Minibinder design against bacterial ATP synthase subunit delta

The target was the delta subunit of bacterial ATP synthase, which helps link the enzyme's catalytic head to its peripheral stalk. The site was a helical surface with a hydrophobic middle and a polar rim rich in lysine and arginine.

Target sequence: MISLTISRKYARAFLQIGQKEGNFEALGRELDQLQELLQENKELRSVLFSFAYPAPTRKKIAGTLTQTIGLSKTTQNFLNLLIDRERMDHFLEIVKSYRSLCDEVTNRVRATLVTPADLPPGRVKEVKKQLEARTGKEVILSLERDSSLIGGALTRIGNVIYDGSLKTQLSKVRENLYKE

Starting binder, 68 residues: MKEEIIEFLKNYEYLKPEIIEYIENLDEDDEESQVLLDFFYSFVEDYKKTGDEHLLENFDATFEAFTE

Computed backbone of the complex, before any changes:
């Protein structure tokens, strides 16, 4: 059973180490790189996540992997800790939690803007500024296209969806006029 | 495992003294406490293998993550 509380505790401790080393963003990129490799390689996942293999064997394979792709000693030690404590089943949630905690420390939110057609860069900047004003945070904006959307756009911030329909856009314009 | 961590830490007076007290009083059956012990034990084992003094700093960093 994967515990979100335990996964967050691992991520928080790893973040604190990275903050003290001054490289917590780099550690985050290393965790992401490792997660991508494991998603692409089912055989590696099977070995590293399996309790059927002894921990020394799994750590040897993990060590070869991390040296081959050039991960820091700090990340290698963290991976070895997860193997020794039989917590590799939490790895994916730990990476997700680490990313979220990094965003909190840097006062950032991640948002996805889904539109029926590509937007000009100037419009993208305007949406980003509006989102930053609404959230009080730096917004990392991802763009997606969905040609099935009719009459508007969607903005996803975490679990919250903001409908950019024509009706909603007109309501926002009227609201701003009254406030001025 | 708890006892081994405490024995190790008593050799390093310059680390926060409250870490030993915290470990002595923690509930080993608590899952969150087990995460802290996981990190500490890993630091002890890595230090024994490498002698890397930067690992000693990780005790303070990890302790702060759990107590703040």
């Amino acid at each position: 059973m994967i515990s979100l509380t335990i996964s967050r505790k691992y991520a928080r401790a790893f973040l604190q180490i990275g903050q003290k080393e001054g490289n917590f963003e780099a550690l985050g990129r290393e965790l992401d790189q490792l997660q991508e490799l494991l998603q692409e390689n089912k055989e590696l996942r099977s070995v590293l996540f399996s309790f059927a293999y002894p921990a020394p064997t799994r750590k040897k394979i993990a060590g070869t992997l991390t040296q081959t792709i050039g991960l820091s000693k700090t990340t290698q030690n963290f991976l070895n800790l997860l193997i020794d404590r039989e917590r590799m089943d939490h790895f994916l949630e730990i990476v997700k939690s680490y990313r979220s905690l990094c965003d909190e420390v840097t006062n950032r939110v991640r948002a996805t803007l889904v539109t029926p057609a590509d937007l000009p860069p100037g419009r993208v900047k305007e949406v980003k500024k509006q989102l930053e004003a609404r959230t009080g945070k730096e917004v990392i904006l991802s763009l997606e296209r969905d040609s099935s959307l009719i009459g508007g756009a969607l903005t996803r911030i975490g679990n919250v969806i903001y409908d950019g329909s024509l009706k909603t856009q007109l309501s926002k314009v009227r609201e701003n006029l009254y406030k001025e | 495992m708890k006892e081994e961590i405490i024995e190790f830490l008593k050799n390093y007076e310059y680390l926060k003294p409250e870490i030993i007290e915290y470990i002595e009083n923690l509930d080993e059956d608590d899952e969150e406490s087990q995460v802290l012990l996981d990190f500490f034990y890993s630091f002890v084992e890595d230090y024994k293998k490498t002698g890397d003094e930067h690992l000693l700093e990780n005790f303070d960093a990890t302790f702060e993550a759990f107590t703040e």

The binder met the site with its third and fourth helices. Helix 3 lay across target Ile6, Lys9, Tyr10, Leu81 and Arg85, helix 4 ran past target Gln16 and Lys20, and both reached target Ala13 and Ile17. All structures and binding outcomes here came from computation, not experiment.

Step 1. Swapping binder phenylalanine 39 to lysine, threonine 62 to tryptophan and phenylalanine 66 to tryptophan was predicted to destabilize the complex greatly. Phe39 had nestled among target Tyr10, Ala13, Ile17, Phe78 and Leu81, while Thr62 had grazed Ala13 and Ile17 and Phe66 had leaned on Lys9. The variant could not be placed reliably. Burying a charge was a plausible cause, though the tryptophans' bulk may have contributed.

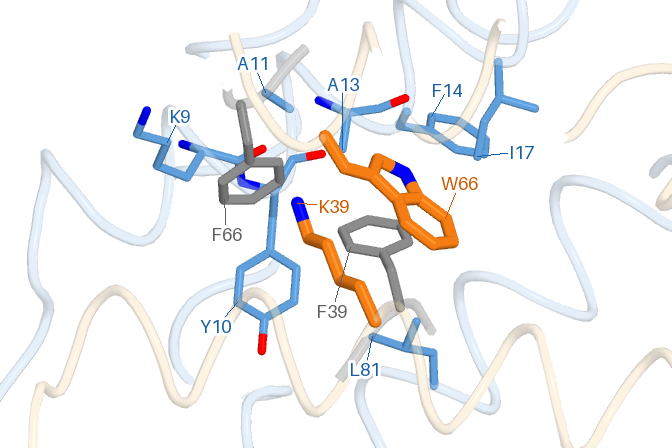
Phenylalanine 39 to lysine and phenylalanine 66 to tryptophan, overlaid on the earlier pose, with old side chains gray, new ones orange and target residues, including Lys9, Tyr10 and Ile17, blue. Each close-up shows one of several predicted models, with close polar atoms joined by dashes; the text goes by what most predictions agree on, which may be fewer bonds.

Step 2. With aspartate 38 changed to tryptophan and aspartate 46 to leucine, the binder ranked far worse. On helix 3, Asp38 had hydrogen-bonded to target Tyr10, touched Leu81 and formed a salt bridge with Arg85, whereas Asp46 had only brushed target Asn77. No dependable pose emerged, perhaps because tryptophan could not replace the charge pair.

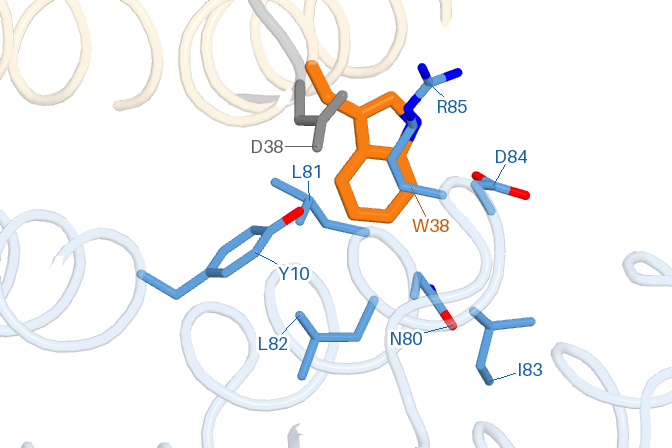
Aspartate 38 to tryptophan, overlaid on the earlier pose near target Tyr10, Leu81 and Arg85.

Step 3. Glutamate 31 to methionine and alanine 61 to threonine together ranked far worse. Binder Glu31 had rested on target Ile6, and binder Ala61 against target Gln16 and Lys20. A branched threonine may have crowded helix 4, but the variant's placement was too uncertain to tell.

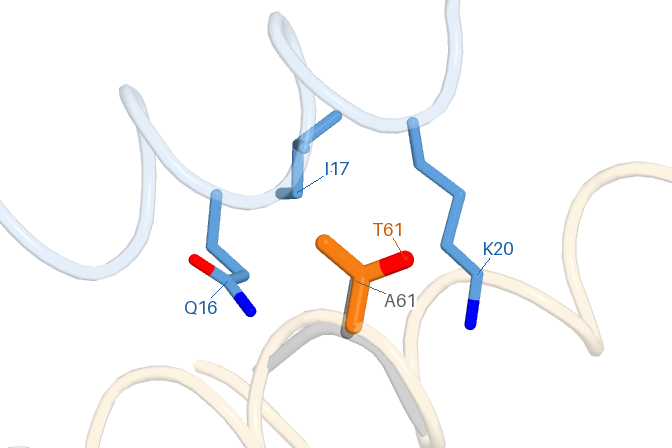
Alanine 61 to threonine, overlaid on the earlier pose near target Gln16, Ile17 and Lys20.

Step 4. Swapping leucine 55 to tyrosine and threonine 62 to valine was predicted to stabilize the complex greatly, giving a new running best. On helix 4, Leu55 had made no lasting target contact, but Tyr55 hydrogen-bonded to target Asn77. Val62, with a methyl in place of threonine's hydroxyl, settled against target Ala13 and Ile17, a likely better match for that nonpolar patch. Binder His54 also gained a hydrogen bond to target Glu21. Neither swap could be credited alone.

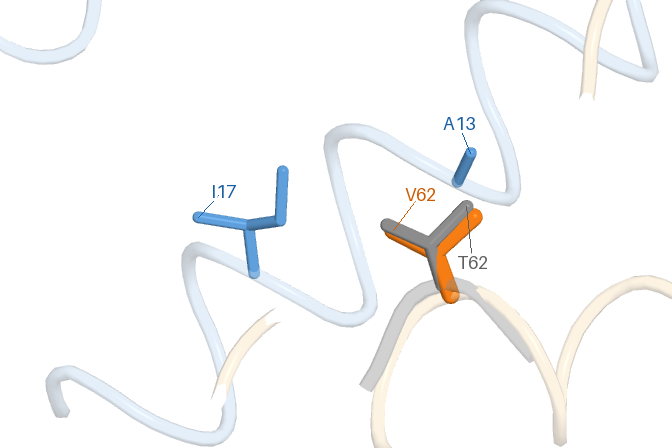
Threonine 62 to valine beside target Ala13 and Ile17.

Step 5. Glutamine 34 to leucine with asparagine 58 to serine ranked worse than the running best. Binder Asn58 had touched target Ile17 and hydrogen-bonded to Lys20, and the shorter serine did neither. Leu34 lost Gln34's faint contact with target Arg87. A new hydrogen bond from binder Glu64 to target Gln16 apparently did not compensate.

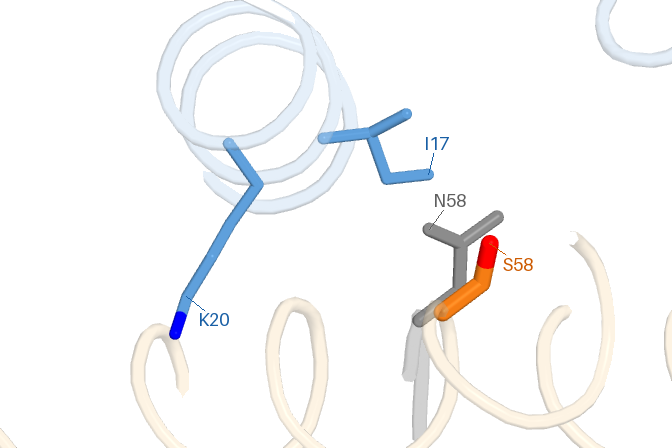
Asparagine 58 to serine beside target Ile17 and Lys20.

Step 6. Changing aspartate 46 to asparagine and histidine 54 to glutamine left the ranking about level, and the pair was not kept. Binder Asn46 gave up Asp46's hydrogen bond to target Asn77. Gln54 stayed against target Glu21 but lacked histidine's hydrogen bonds to it and to Lys20, suggesting that these rim bonds added little.

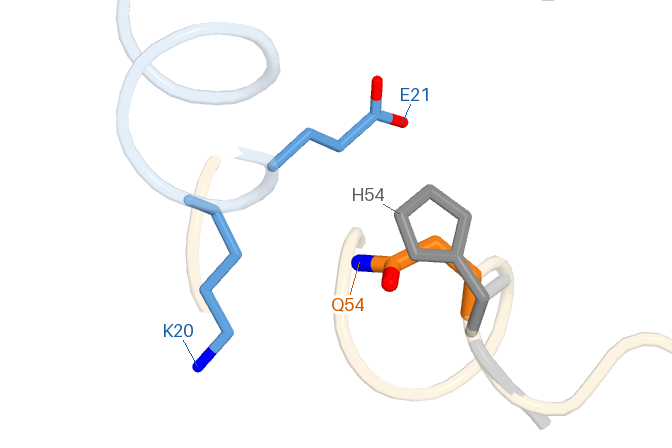
Histidine 54 to glutamine beside target Lys20 and Glu21.

Step 7. Aspartate 38 to asparagine and phenylalanine 39 to valine were predicted to destabilize the complex severely. Asparagine removed the charge facing target Arg85, and valine offered much less surface to the patch around target Tyr10, Phe78 and Leu81. Either loss could explain why the binder found no reliable position.

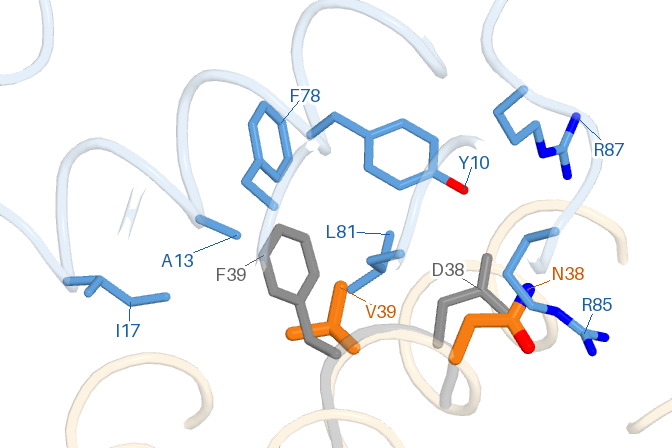
Phenylalanine 39 to valine and aspartate 38 to asparagine, overlaid on the earlier pose near target Tyr10, Phe78 and Arg85.

Step 8. The binder ranked far worse after swapping glutamate 32 to phenylalanine and alanine 65 to aspartate. Glu32 had lain against target Thr5 and Lys9, and Ala65 against target Arg12 and Gln16. The new pose was uncertain. Removing an acid near lysine, or forcing one into alanine's small space, may have been costly.

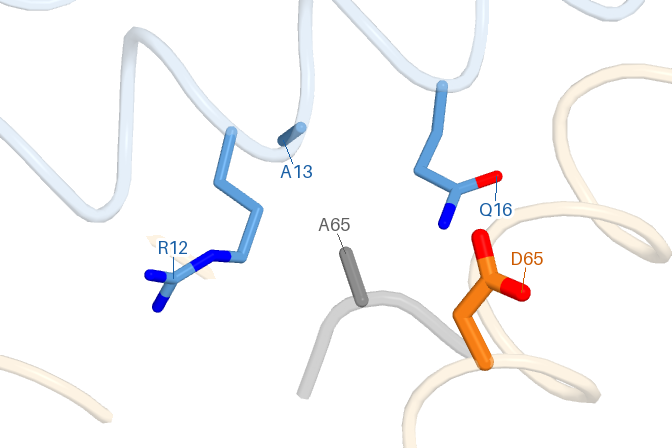
Alanine 65 to aspartate, overlaid on the earlier pose near target Arg12, Ala13 and Gln16.

Step 9. Aspartate 38 to arginine, paired with aspartate 46 to alanine, ranked far worse. Arginine put a positive charge where it would probably repel target Arg85, and alanine could not keep the hydrogen bond to target Asn77. No trustworthy arrangement was predicted.

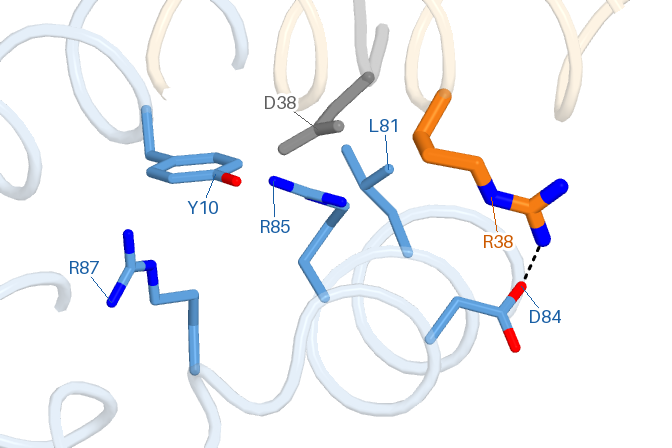
Aspartate 38 to arginine beside target Tyr10, Arg85 and Arg87.

Step 10. Aspartate 46 to asparagine, paired with asparagine 58 to glutamine, ranked better, and both entered the running best. Local contacts did not explain this: hydrogen bonds to target Asn77 and Lys20 disappeared, and Gln58 only skimmed target Ile17 and Glu21. Elsewhere, binder Ala61 gained contact with target Ile17 and binder Glu64 hydrogen-bonded to target Gln16, so helix 4 may have seated more favorably.

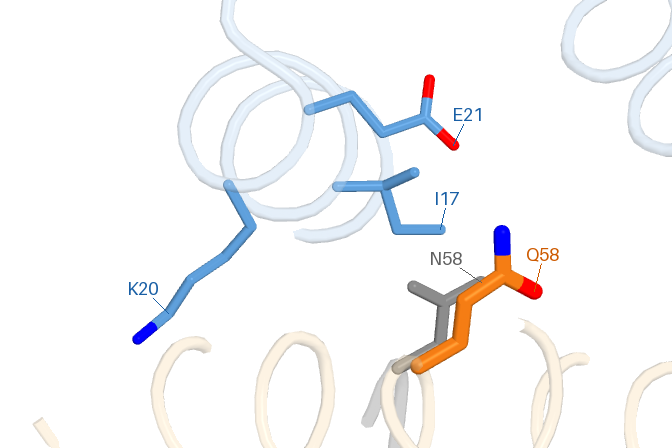
Asparagine 58 to glutamine beside target Ile17, Lys20 and Glu21.

Step 11. Swapping glutamate 32 to tyrosine and valine 62 to glutamate was predicted to destabilize the complex sharply. Binder Glu32 had contacted target Thr5, Ile6 and Lys9, and Val62 had covered target Ala13 and Ile17. The variant had no clear pose, possibly because it lost an acid beside lysine and gained one against a nonpolar surface.

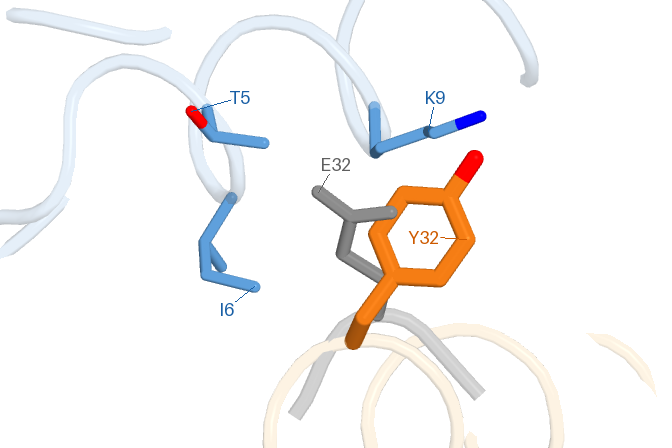
Glutamate 32 to tyrosine, overlaid on the earlier pose near target Thr5, Ile6 and Lys9.

Step 12. A variant combining aspartate 38 to histidine, glutamate 64 to alanine and phenylalanine 66 to asparagine ranked worse. Binder His38 kept the hydrogen bond to target Tyr10 but not the salt bridge to Arg85. Ala64 lost both a hydrogen bond to target Gln16 and a salt bridge to Lys20, while Asn66 traded contact with target Lys9 for a hydrogen bond to Gln16. The missing charge pairs may have outweighed that gain.

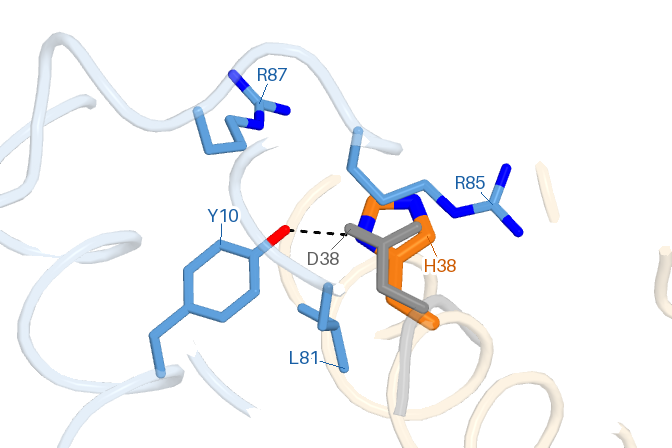
Aspartate 38 to histidine beside target Tyr10, Leu81 and Arg85.

Step 13. Together, aspartate 38 to methionine, serine 42 to phenylalanine and alanine 61 to glutamine ranked far worse. Methionine could not reproduce the polar bonds to target Tyr10 and Arg85. Binder Ser42 had fitted against target Leu81, and Ala61 against target Gln16, Ile17 and Lys20, so enlarging them may have caused crowding. The pose remained unresolved.

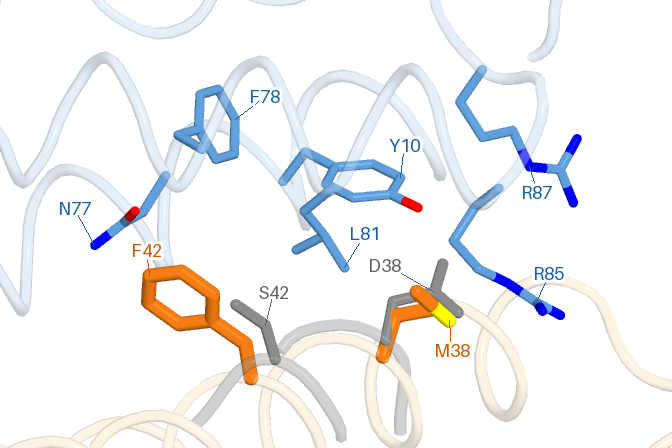
Aspartate 38 to methionine and serine 42 to phenylalanine beside target Tyr10, Leu81 and Arg85.

Step 14. Aspartate 38 to phenylalanine with phenylalanine 39 to histidine was predicted to destabilize the complex greatly. A nonpolar ring replaced the partner of target Arg85, and a polar ring replaced the one among target Tyr10, Phe78 and Leu81. Both looked mismatched, and the binder could not be positioned with confidence.

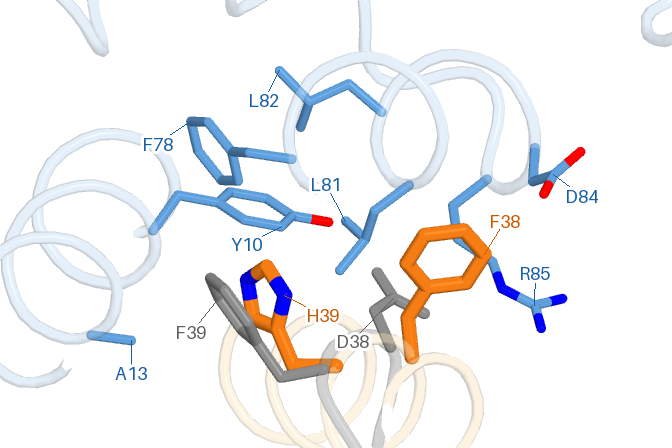
Phenylalanine 39 to histidine and aspartate 38 to phenylalanine, overlaid on the earlier pose near target Tyr10, Phe78 and Arg85.

Step 15. With glutamate 32 swapped to aspartate, valine 35 to isoleucine and asparagine 46 to aspartate, the design ranked far worse. Yet binder Asp32 formed a salt bridge with target Lys9, Ile35 still touched target Ile6, Lys9 and Tyr10, and Asp46 regained its hydrogen bond to target Asn77. The cost may have lain elsewhere: binder Ser42, Val62 and Glu64 lost interactions with target Leu81, Ala13 and Gln16, respectively, suggesting a shifted fit.

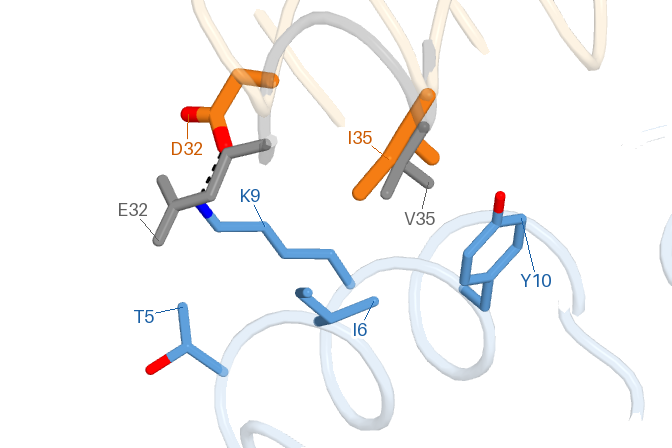
Valine 35 to isoleucine and glutamate 32 to aspartate beside target Ile6, Lys9 and Tyr10.

Step 16. Glutamate 31 to proline, glutamate 57 to asparagine and phenylalanine 59 to methionine were predicted to stabilize the complex, and all joined the running best. Binder Pro31 rested on target Ile6 as glutamate had, perhaps suiting that nonpolar neighbor better. Positions 57 and 59 made no persistent target contact before or after, so any effect was probably indirect. Binder Gln58 gained packing against target Ile17, while binder Ala65 lost contact with target Arg12.

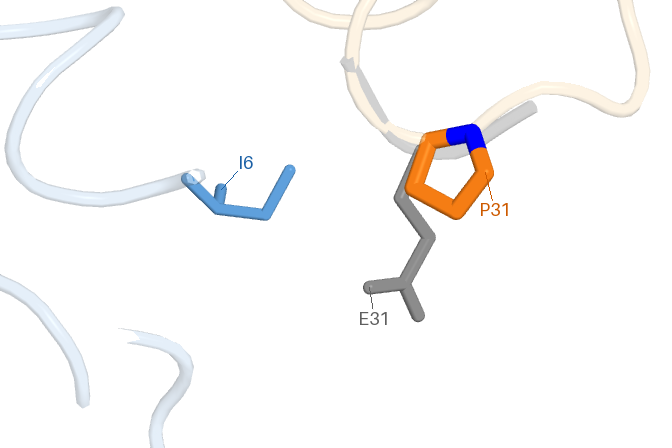
Glutamate 31 to proline beside target Ile6.

Step 17. Methionine 1 to tryptophan with aspartate 38 to glutamate ranked far worse. Binder Trp1, in a loop, still touched target Arg85, and Glu38 kept aspartate's interactions with target Tyr10, Leu81 and Arg85. Only the hydrogen bond from binder Gln34 to target Arg87 vanished, leaving the size of the drop largely unexplained.

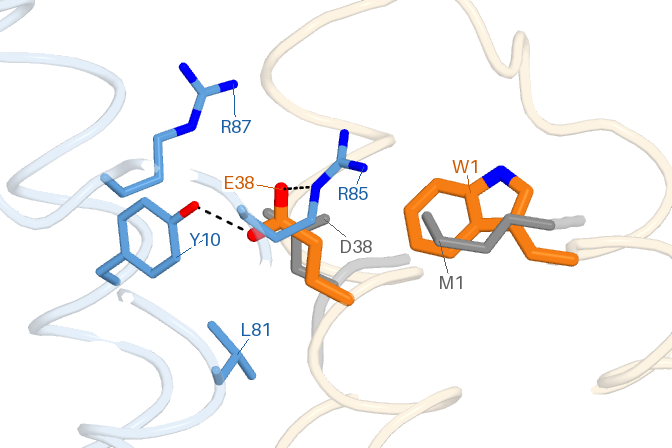
Aspartate 38 to glutamate and methionine 1 to tryptophan beside target Tyr10, Arg85 and Arg87.

The best design overall came from step 16 and ranked far better than the start, with a confidently predicted interface. It carried Pro31, Asn46, Tyr55, Asn57, Gln58, Met59 and Val62.

Final sequence: MKEEIIEFLKNYEYLKPEIIEYIENLDEDDPESQVLLDFFYSFVENYKKTGDEHYLNQMDAVFEAFTE

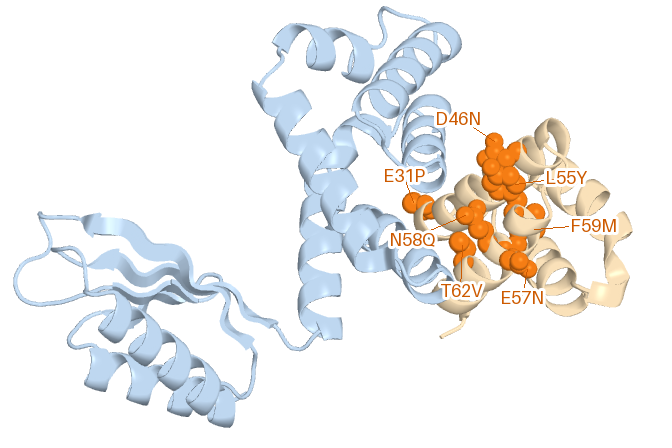
The final complex, with the target pale blue, the binder pale orange and side chains that differ from the start as orange spheres.

The predictions favored a binder anchored by Phe39 in the target's hydrophobic middle and by Asp38, a short acid, against target Tyr10 and Arg85. Every variant altering either ranked lower, although each also carried other swaps. They favored a compact nonpolar Val62 on target Ala13 and Ile17, together with Tyr55 reaching target Asn77. The best design also kept small side chains at binder positions 35, 42, 61 and 65, and glutamates at 32 and 64 beside target Lys9 and Lys20.

The predictions disfavored combinations that put charge at binder positions 39 or 62, enlarged the small contact residues, or removed the acids facing target Lys9, Lys20 and Arg85. Individual rim hydrogen bonds, such as those from binder positions 46 and 54, appeared more dispensable.